# Fitting a nanobody to a Neisseriaceae acetyltransferase

The surface this nanobody covered, on an acetyltransferase from Neisseriaceae, centred on a glycine-rich loop running into the start of a helix. Beside the loop lay a cluster of valines and an isoleucine, and farther out were short helices and loops bearing acidic side chains.

The target sequence: MQTRIIPLAACPRHIEQLALALHAEWQDFAPWSEMEKIRAYYARCLDGGSLPLAWLAVDGENRLLGSAALKRHDIAELPQYEYWLGDVFVLPEARGRGVGARLIEYALQQAREMALPELYLYTPDVQAVYAKYGWREIETRRHNGEIVSVMRLRLGGREGEAV

The starting nanobody: EVQLVESGGGVVQPGGSLRLSCAASGFTFSKSLMSWVRQAPGKGPEWVSSIFKKGNIAMYADSVKGRFTISRDNSKNTLYLQMNSLRPEDTALYYCAKDLHGFDGRYRSSQGTLVTVSS

Every complex described here was modelled, so the contacts and binding outcomes are predictions rather than measurements. Each mutant was made from, and compared with, the best design at that point, called the template. Residues are numbered sequentially along each chain, with no antibody numbering scheme.

## G102M

Replacing the binder's G102 with methionine was predicted to diminish binding sharply. The glycine had used its backbone to hydrogen-bond with target E25 and the backbone of target V90, whereas the mutant could not be placed reliably on the target. Glycine permits close approaches and unusual backbone angles, and this loop probably needed that freedom.

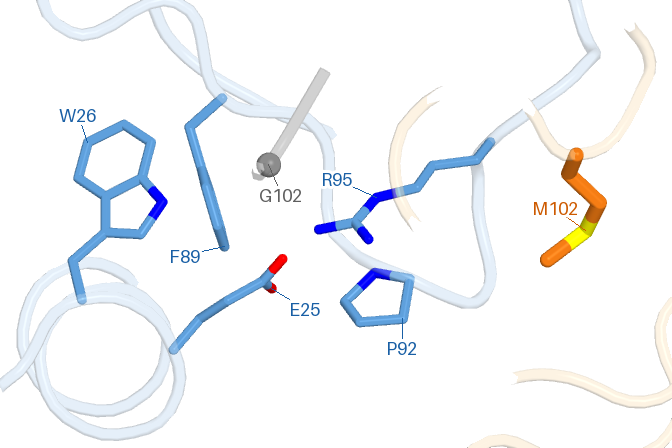
G102M laid onto the template's pose, with the old side chain in gray, the new one in orange and target E25, W26, F89, P92 and R95 in blue. Each close-up shows one of several predicted models, with close polar atoms joined by dashes; the text counts only contacts that most of the models share.

## K31H, K98R and D104Y

The mutant combining K31H, K98R and D104Y ranked far lower than the template, and no dependable complex emerged. In the template, binder K31 had no lasting contact and binder K98 only grazed target D125. Binder D104, however, hydrogen-bonded to the backbone of target G96, G98, V99 and G100. That made the bulky tyrosine the leading suspect, although this mutant could not separate the three mutations.

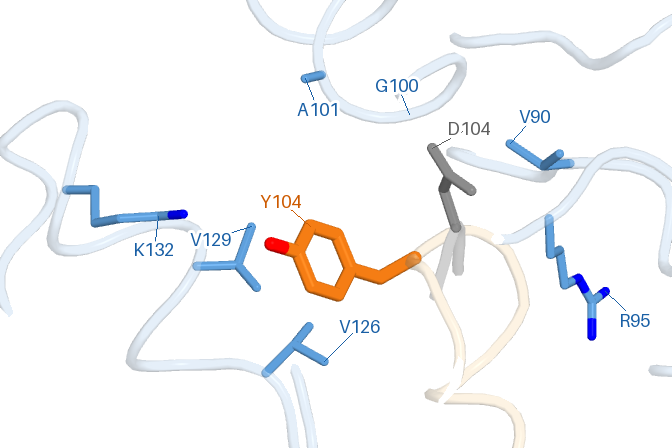
D104Y, shown with target V90, R95, G100, A101, V126, V129 and K132.

## K98E

On its own, K98E underperformed in silico. The binder's lysine had sat just within reach of target D125, and with glutamate there the binding arrangement became uncertain. Reversing the charge may have introduced repulsion from that aspartate or disturbed the base of the nanobody's binding loop. So faint a contact could not settle the cause.

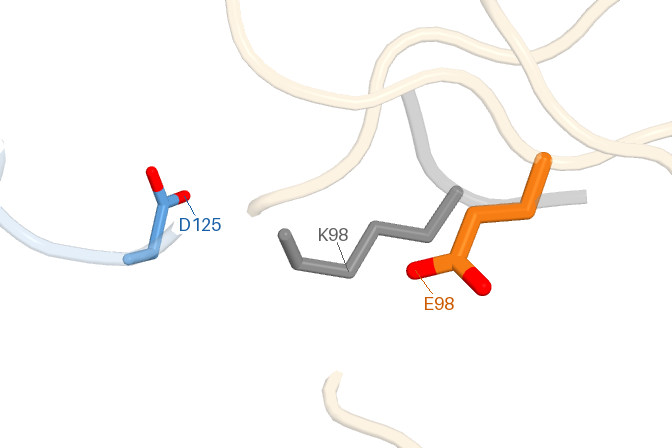
The binder's K98E mutation beside target D125.

## D104N

Changing binder D104 to asparagine was expected to reduce affinity. The aspartate had nestled against the target's glycine-rich loop where it entered the helix, while the mutant found no convincing position. Backbone NH groups at the start of a helix make a natural site for an anion. Asparagine keeps aspartate's size but loses its charge, which suggested that the charge mattered here.

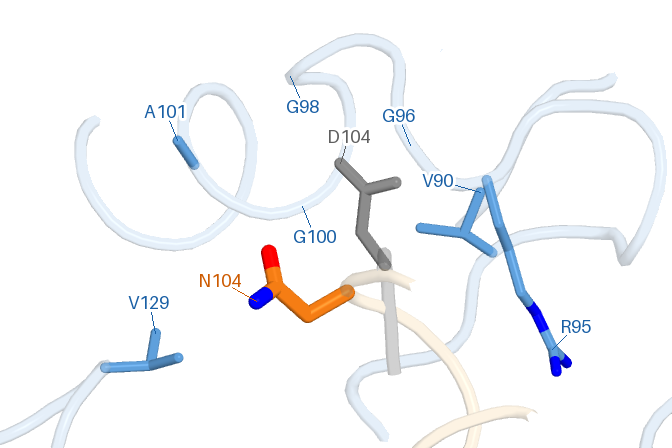
D104N among target V90, R95, G96, G98, G100, A101 and V129.

## L100I

The L100I mutant ranked lower. The binder's leucine had rested against target D125 and V126, but the isoleucine version gave no trustworthy contacts to compare. These residues are alike in size and greasiness, so shape was the likelier cause: isoleucine branches next to the backbone and may have strained the loop.

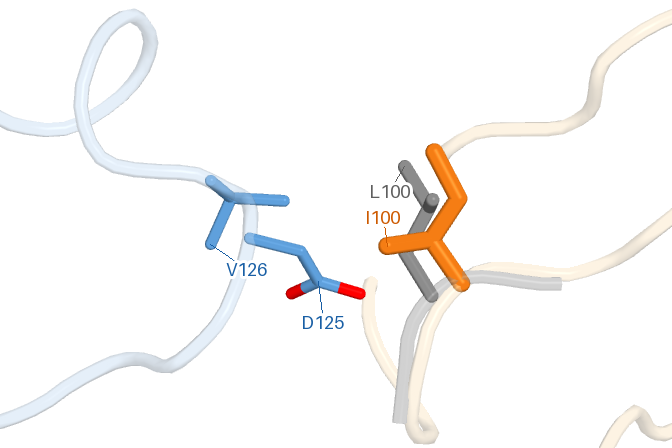
L100I next to target D125 and V126.

## H101G

Trimming binder H101 to glycine left the ranking about the same, and the template was kept. Histidine had lain against target P124 and D125 and hydrogen-bonded to D125 and E146. Glycine merely brushed target E25, W26 and D125. The lost bonds apparently brought little net benefit, perhaps because water could satisfy those acidic groups nearly as well.

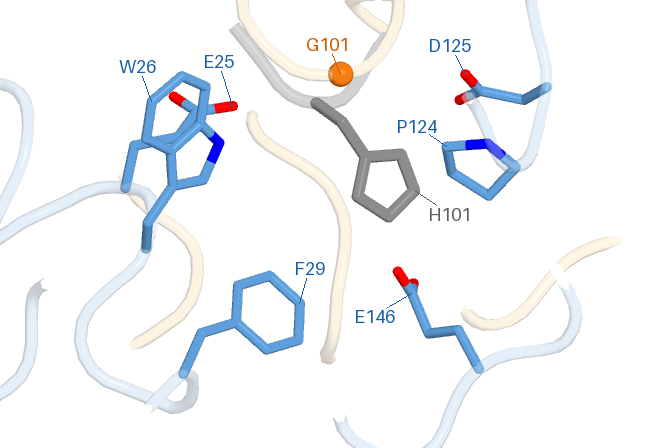
H101G with target E25, W26, F29, P124, D125 and E146.

## L100N

With L100N, predicted binding was essentially unchanged, so the template retained leucine. Asparagine kept the contact with target V126 and let go of target D125. A hydrophobic side chain therefore seemed optional at this binder position. Like leucine, asparagine branches one carbon farther from the backbone than isoleucine does, which fitted the idea that shape counted most.

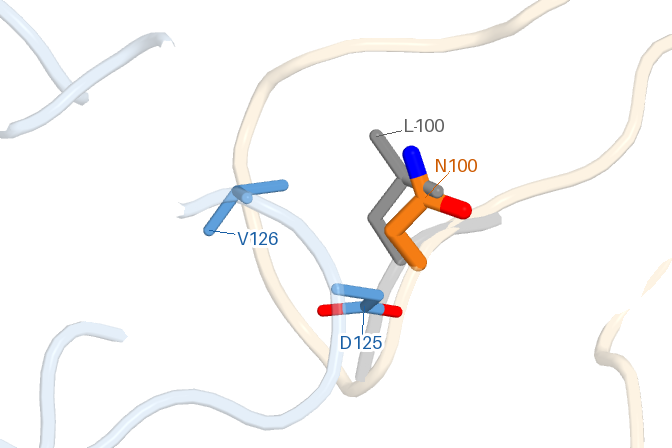
L100N alongside target D125 and V126.

## D104P

Proline in place of binder D104 underperformed by a wide margin in silico. The aspartate's hydrogen bonds to the target's glycine-rich loop gave way to a complex with no well-defined arrangement. Proline has no carboxylate to offer that loop, and its ring restricts the binder's own backbone. Both features probably contributed.

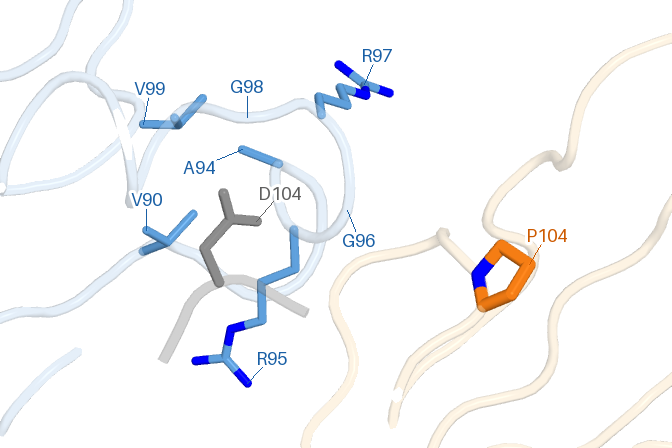
D104P superimposed on the template's pose, with target V90 and A94 through V99.

## M59G

The M59G mutant ranked about level with the template and was not carried forward. The binder's methionine had leaned on target P92, while glycine made no persistent contact. This interaction appeared dispensable, possibly because binder L33 also covered that proline.

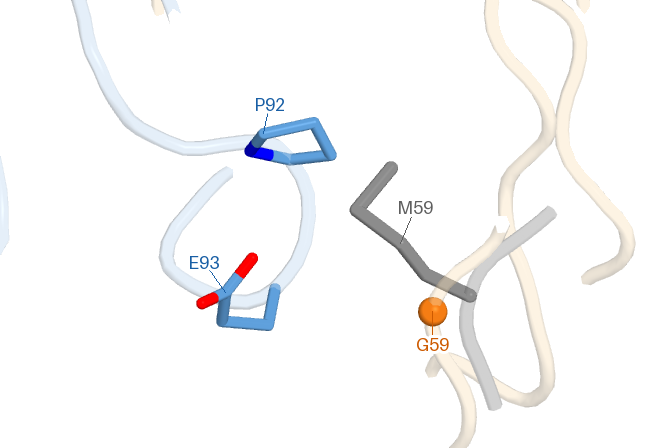
M59G near target P92 and E93.

## R106K

Swapping binder R106 for lysine was expected to reduce affinity greatly. Arginine had hydrogen-bonded to the backbone of target P92 and R95, and the lysine mutant could not be positioned with any certainty. Positive charge alone was evidently insufficient. Lysine may have lacked the reach or the broad, flat end that let arginine fit this surface.

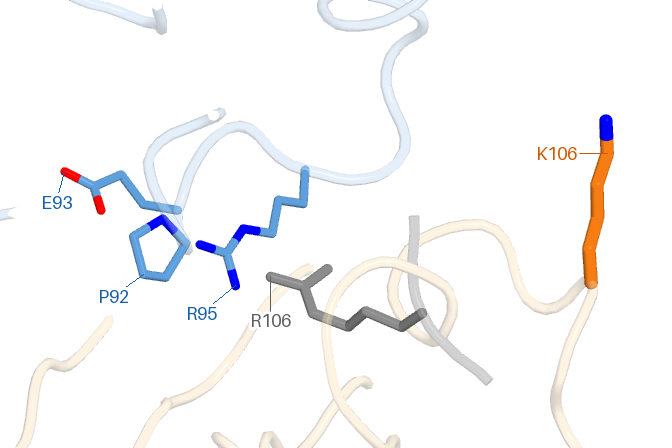
R106K overlaid on the template's pose, with target P92, E93 and R95.

## F103W

Enlarging binder F103 to tryptophan was predicted to boost binding strongly, and this mutant became the template. Phenylalanine had occupied a hydrophobic pocket lined by target V88, I104, V126 and V129. Tryptophan kept those contacts, reached target G100 as well, and formed a hydrogen bond from its backbone to target R95. The larger ring system probably filled space that phenylalanine had left empty.

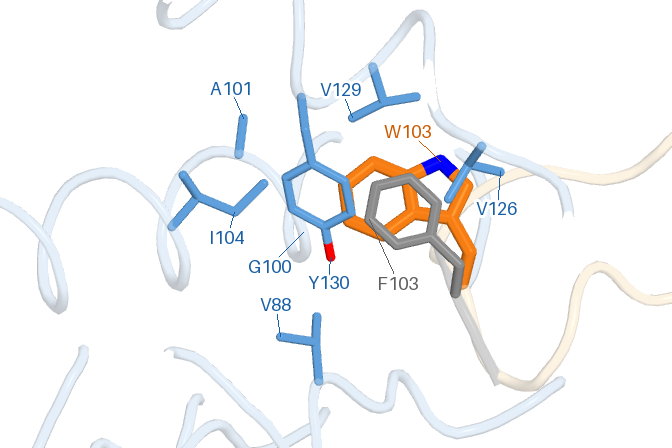
F103W amid target V88, G100, A101, I104, V126, V129 and Y130.

## H101Y

H101Y performed about as well as the new template in silico and was not adopted. Tyrosine preserved the binder histidine's packing with target P124, D125 and E146, along with the hydrogen bond to E146. It gained a contact with target F29 but lost the hydrogen bond to target D125. The exchange may have been even, or neither interaction may have mattered much, as the glycine mutant had suggested.

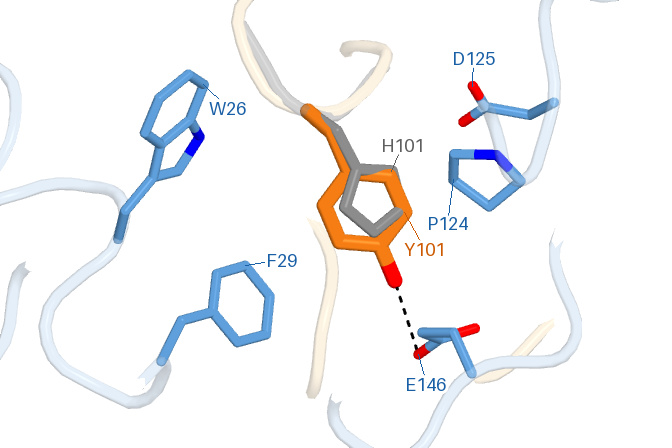
H101Y beside target W26, F29, P124, D125 and E146.

## R106W

Tryptophan at binder position 106 outperformed arginine in silico, so R106W joined F103W in the template. Arginine had hydrogen-bonded to the backbone of target P92 and lain against target R95. Tryptophan gave up that bond and settled against target R95 and G96, while binder S50 gained a contact with target P92.

Read alongside R106K, this suggested that the site rewarded a broad, flat group, which arginine and tryptophan both have and lysine lacks. Removing a positive charge next to target R95 may also have helped.

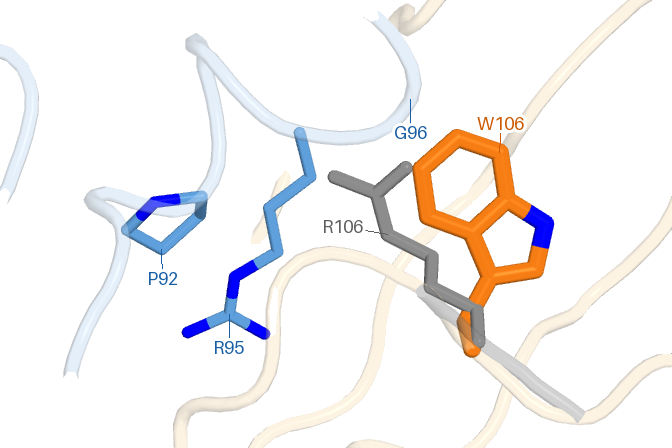
R106W with target P92, R95 and G96.

## W103D

The W103D mutant ranked far below the template. The binder's tryptophan had filled the target's valine- and isoleucine-lined pocket, and with aspartate no credible complex was found. A small, charged side chain would leave much of that pocket vacant and would have to shed its water without gaining a suitable partner, a plausible reason for so large a drop.

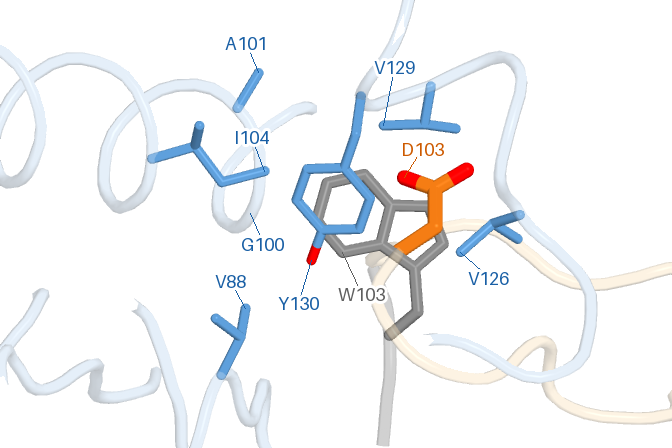
W103D among target V88, G100, A101, I104, V126, V129 and Y130.

## D104I

Putting isoleucine at binder position 104 was predicted to diminish binding severely. In the template, aspartate still hydrogen-bonded to the backbone of target G96, G98, V99 and G100, but the mutant's placement was unresolved. A hydrocarbon side chain cannot accept such bonds. Tyrosine, proline and isoleucine had now all appeared in far lower-ranked mutants, and the milder loss with asparagine was consistent with a site suited to a small, polar and preferably negative group.

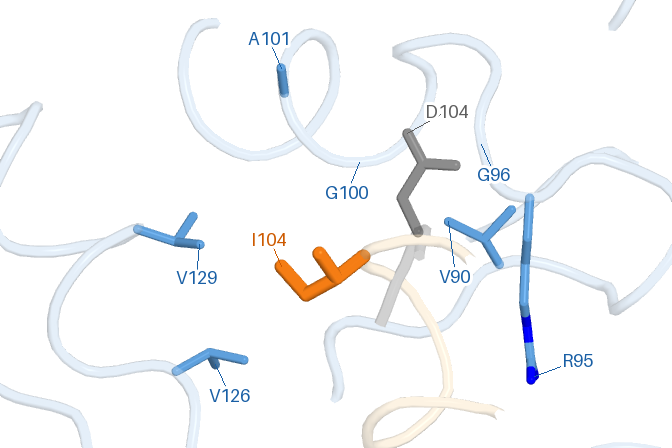
D104I shown with target V90, R95, G96, G100, A101, V126 and V129.

## H101M

Methionine in place of binder H101 underperformed in silico. It touched target F29 and P124 but lacked the histidine residue's hydrogen bonds to target W26, D125 and E146. Elsewhere, binder L33 and S50 lost contact with target P92, and binder K54 lost a hydrogen bond to target Q27.

Since glycine had been tolerated here in an earlier template, the missing side-chain bonds were an incomplete explanation. The distant losses hinted that methionine had shifted how the whole nanobody sat.

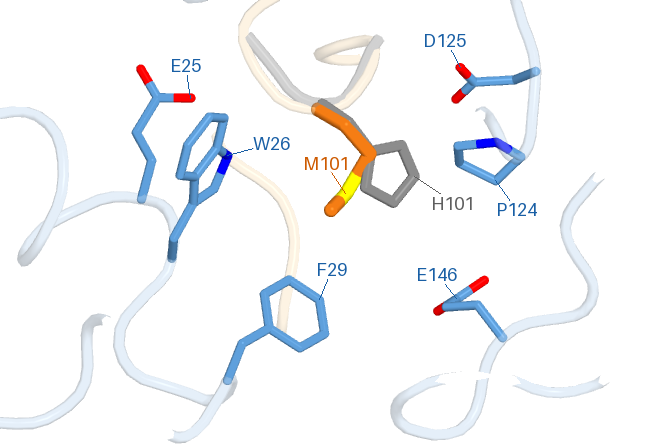
H101M near target E25, W26, F29, P124, D125 and E146.

## K31R, F52Y and K54Q

Together, K31R, F52Y and K54Q were expected to enhance affinity, and all three entered the template. Binder R31 formed a salt bridge with target D28, which the lysine had scarcely reached. Binder Y52 lay against target A24 and E25 as phenylalanine had, while binder Q54 gave up the lysine's hydrogen bond to target Q27.

Other contacts shifted too. Binder K53 gained packing with target Q27, as did binder D104 with target G98. Binder S50 parted from target P92, and binder K53 and G102 lost their hydrogen bonds to target E25. The new salt bridge was an appealing explanation for the gain, but none of the three mutations was tested alone.

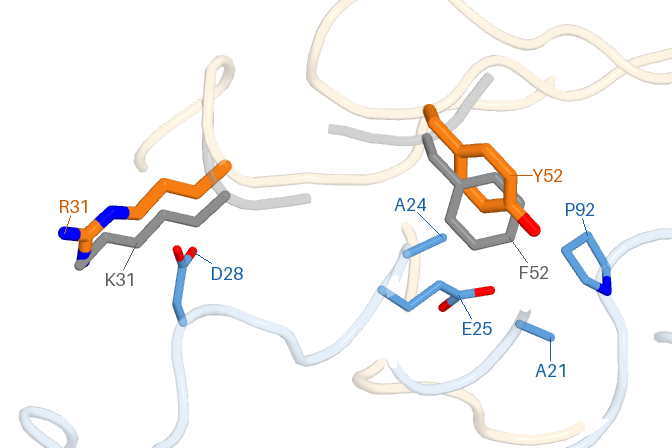
F52Y and K31R with target A21, A24, E25, D28 and P92.

## The highest-ranked design

The best design carried K31R, F52Y, K54Q, F103W and R106W. It ranked far higher than the starting nanobody, and its interface was predicted with confidence.

Its sequence: EVQLVESGGGVVQPGGSLRLSCAASGFTFSRSLMSWVRQAPGKGPEWVSSIYKQGNIAMYADSVKGRFTISRDNSKNTLYLQMNSLRPEDTALYYCAKDLHGWDGWYRSSQGTLVTVSS

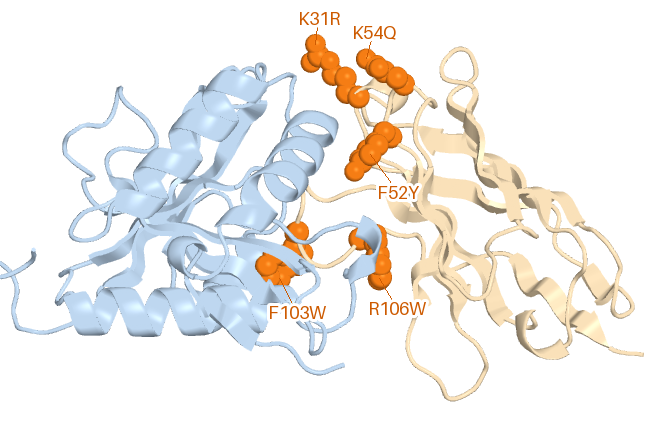
The whole final complex, with the target in pale blue, the binder in pale orange and the side chains that differ from the start as orange spheres.

## What this target wants from a binder

The predictions placed most of the weight on binder positions 102, 103, 104 and 106. They favored glycine at 102, close against the target backbone, and a large aromatic at 103 for the hydrophobic pocket, with tryptophan well ahead of phenylalanine. At 104 they favored aspartate, cradled by the target's glycine-rich loop. At 106 they preferred a broad, flat side chain, best of all tryptophan lying against target R95 and G96.

Around that core, the favored design paired binder R31 and K53 with target D28, and binder D99 with target R95, although these salt bridges were never tested individually. There was more latitude at binder position 59, which accepted glycine, at 100, which accepted asparagine, and at 101, which accepted glycine or tyrosine.

The predictions argued against bulk at binder position 102, an acid at 98 or 103, methionine at 101 and every tested replacement of the aspartate at 104. They also warned against trusting a mutation because it looks conservative: L100I, D104N and R106K all ranked lower, while the much bigger chemical change of R106W ranked higher.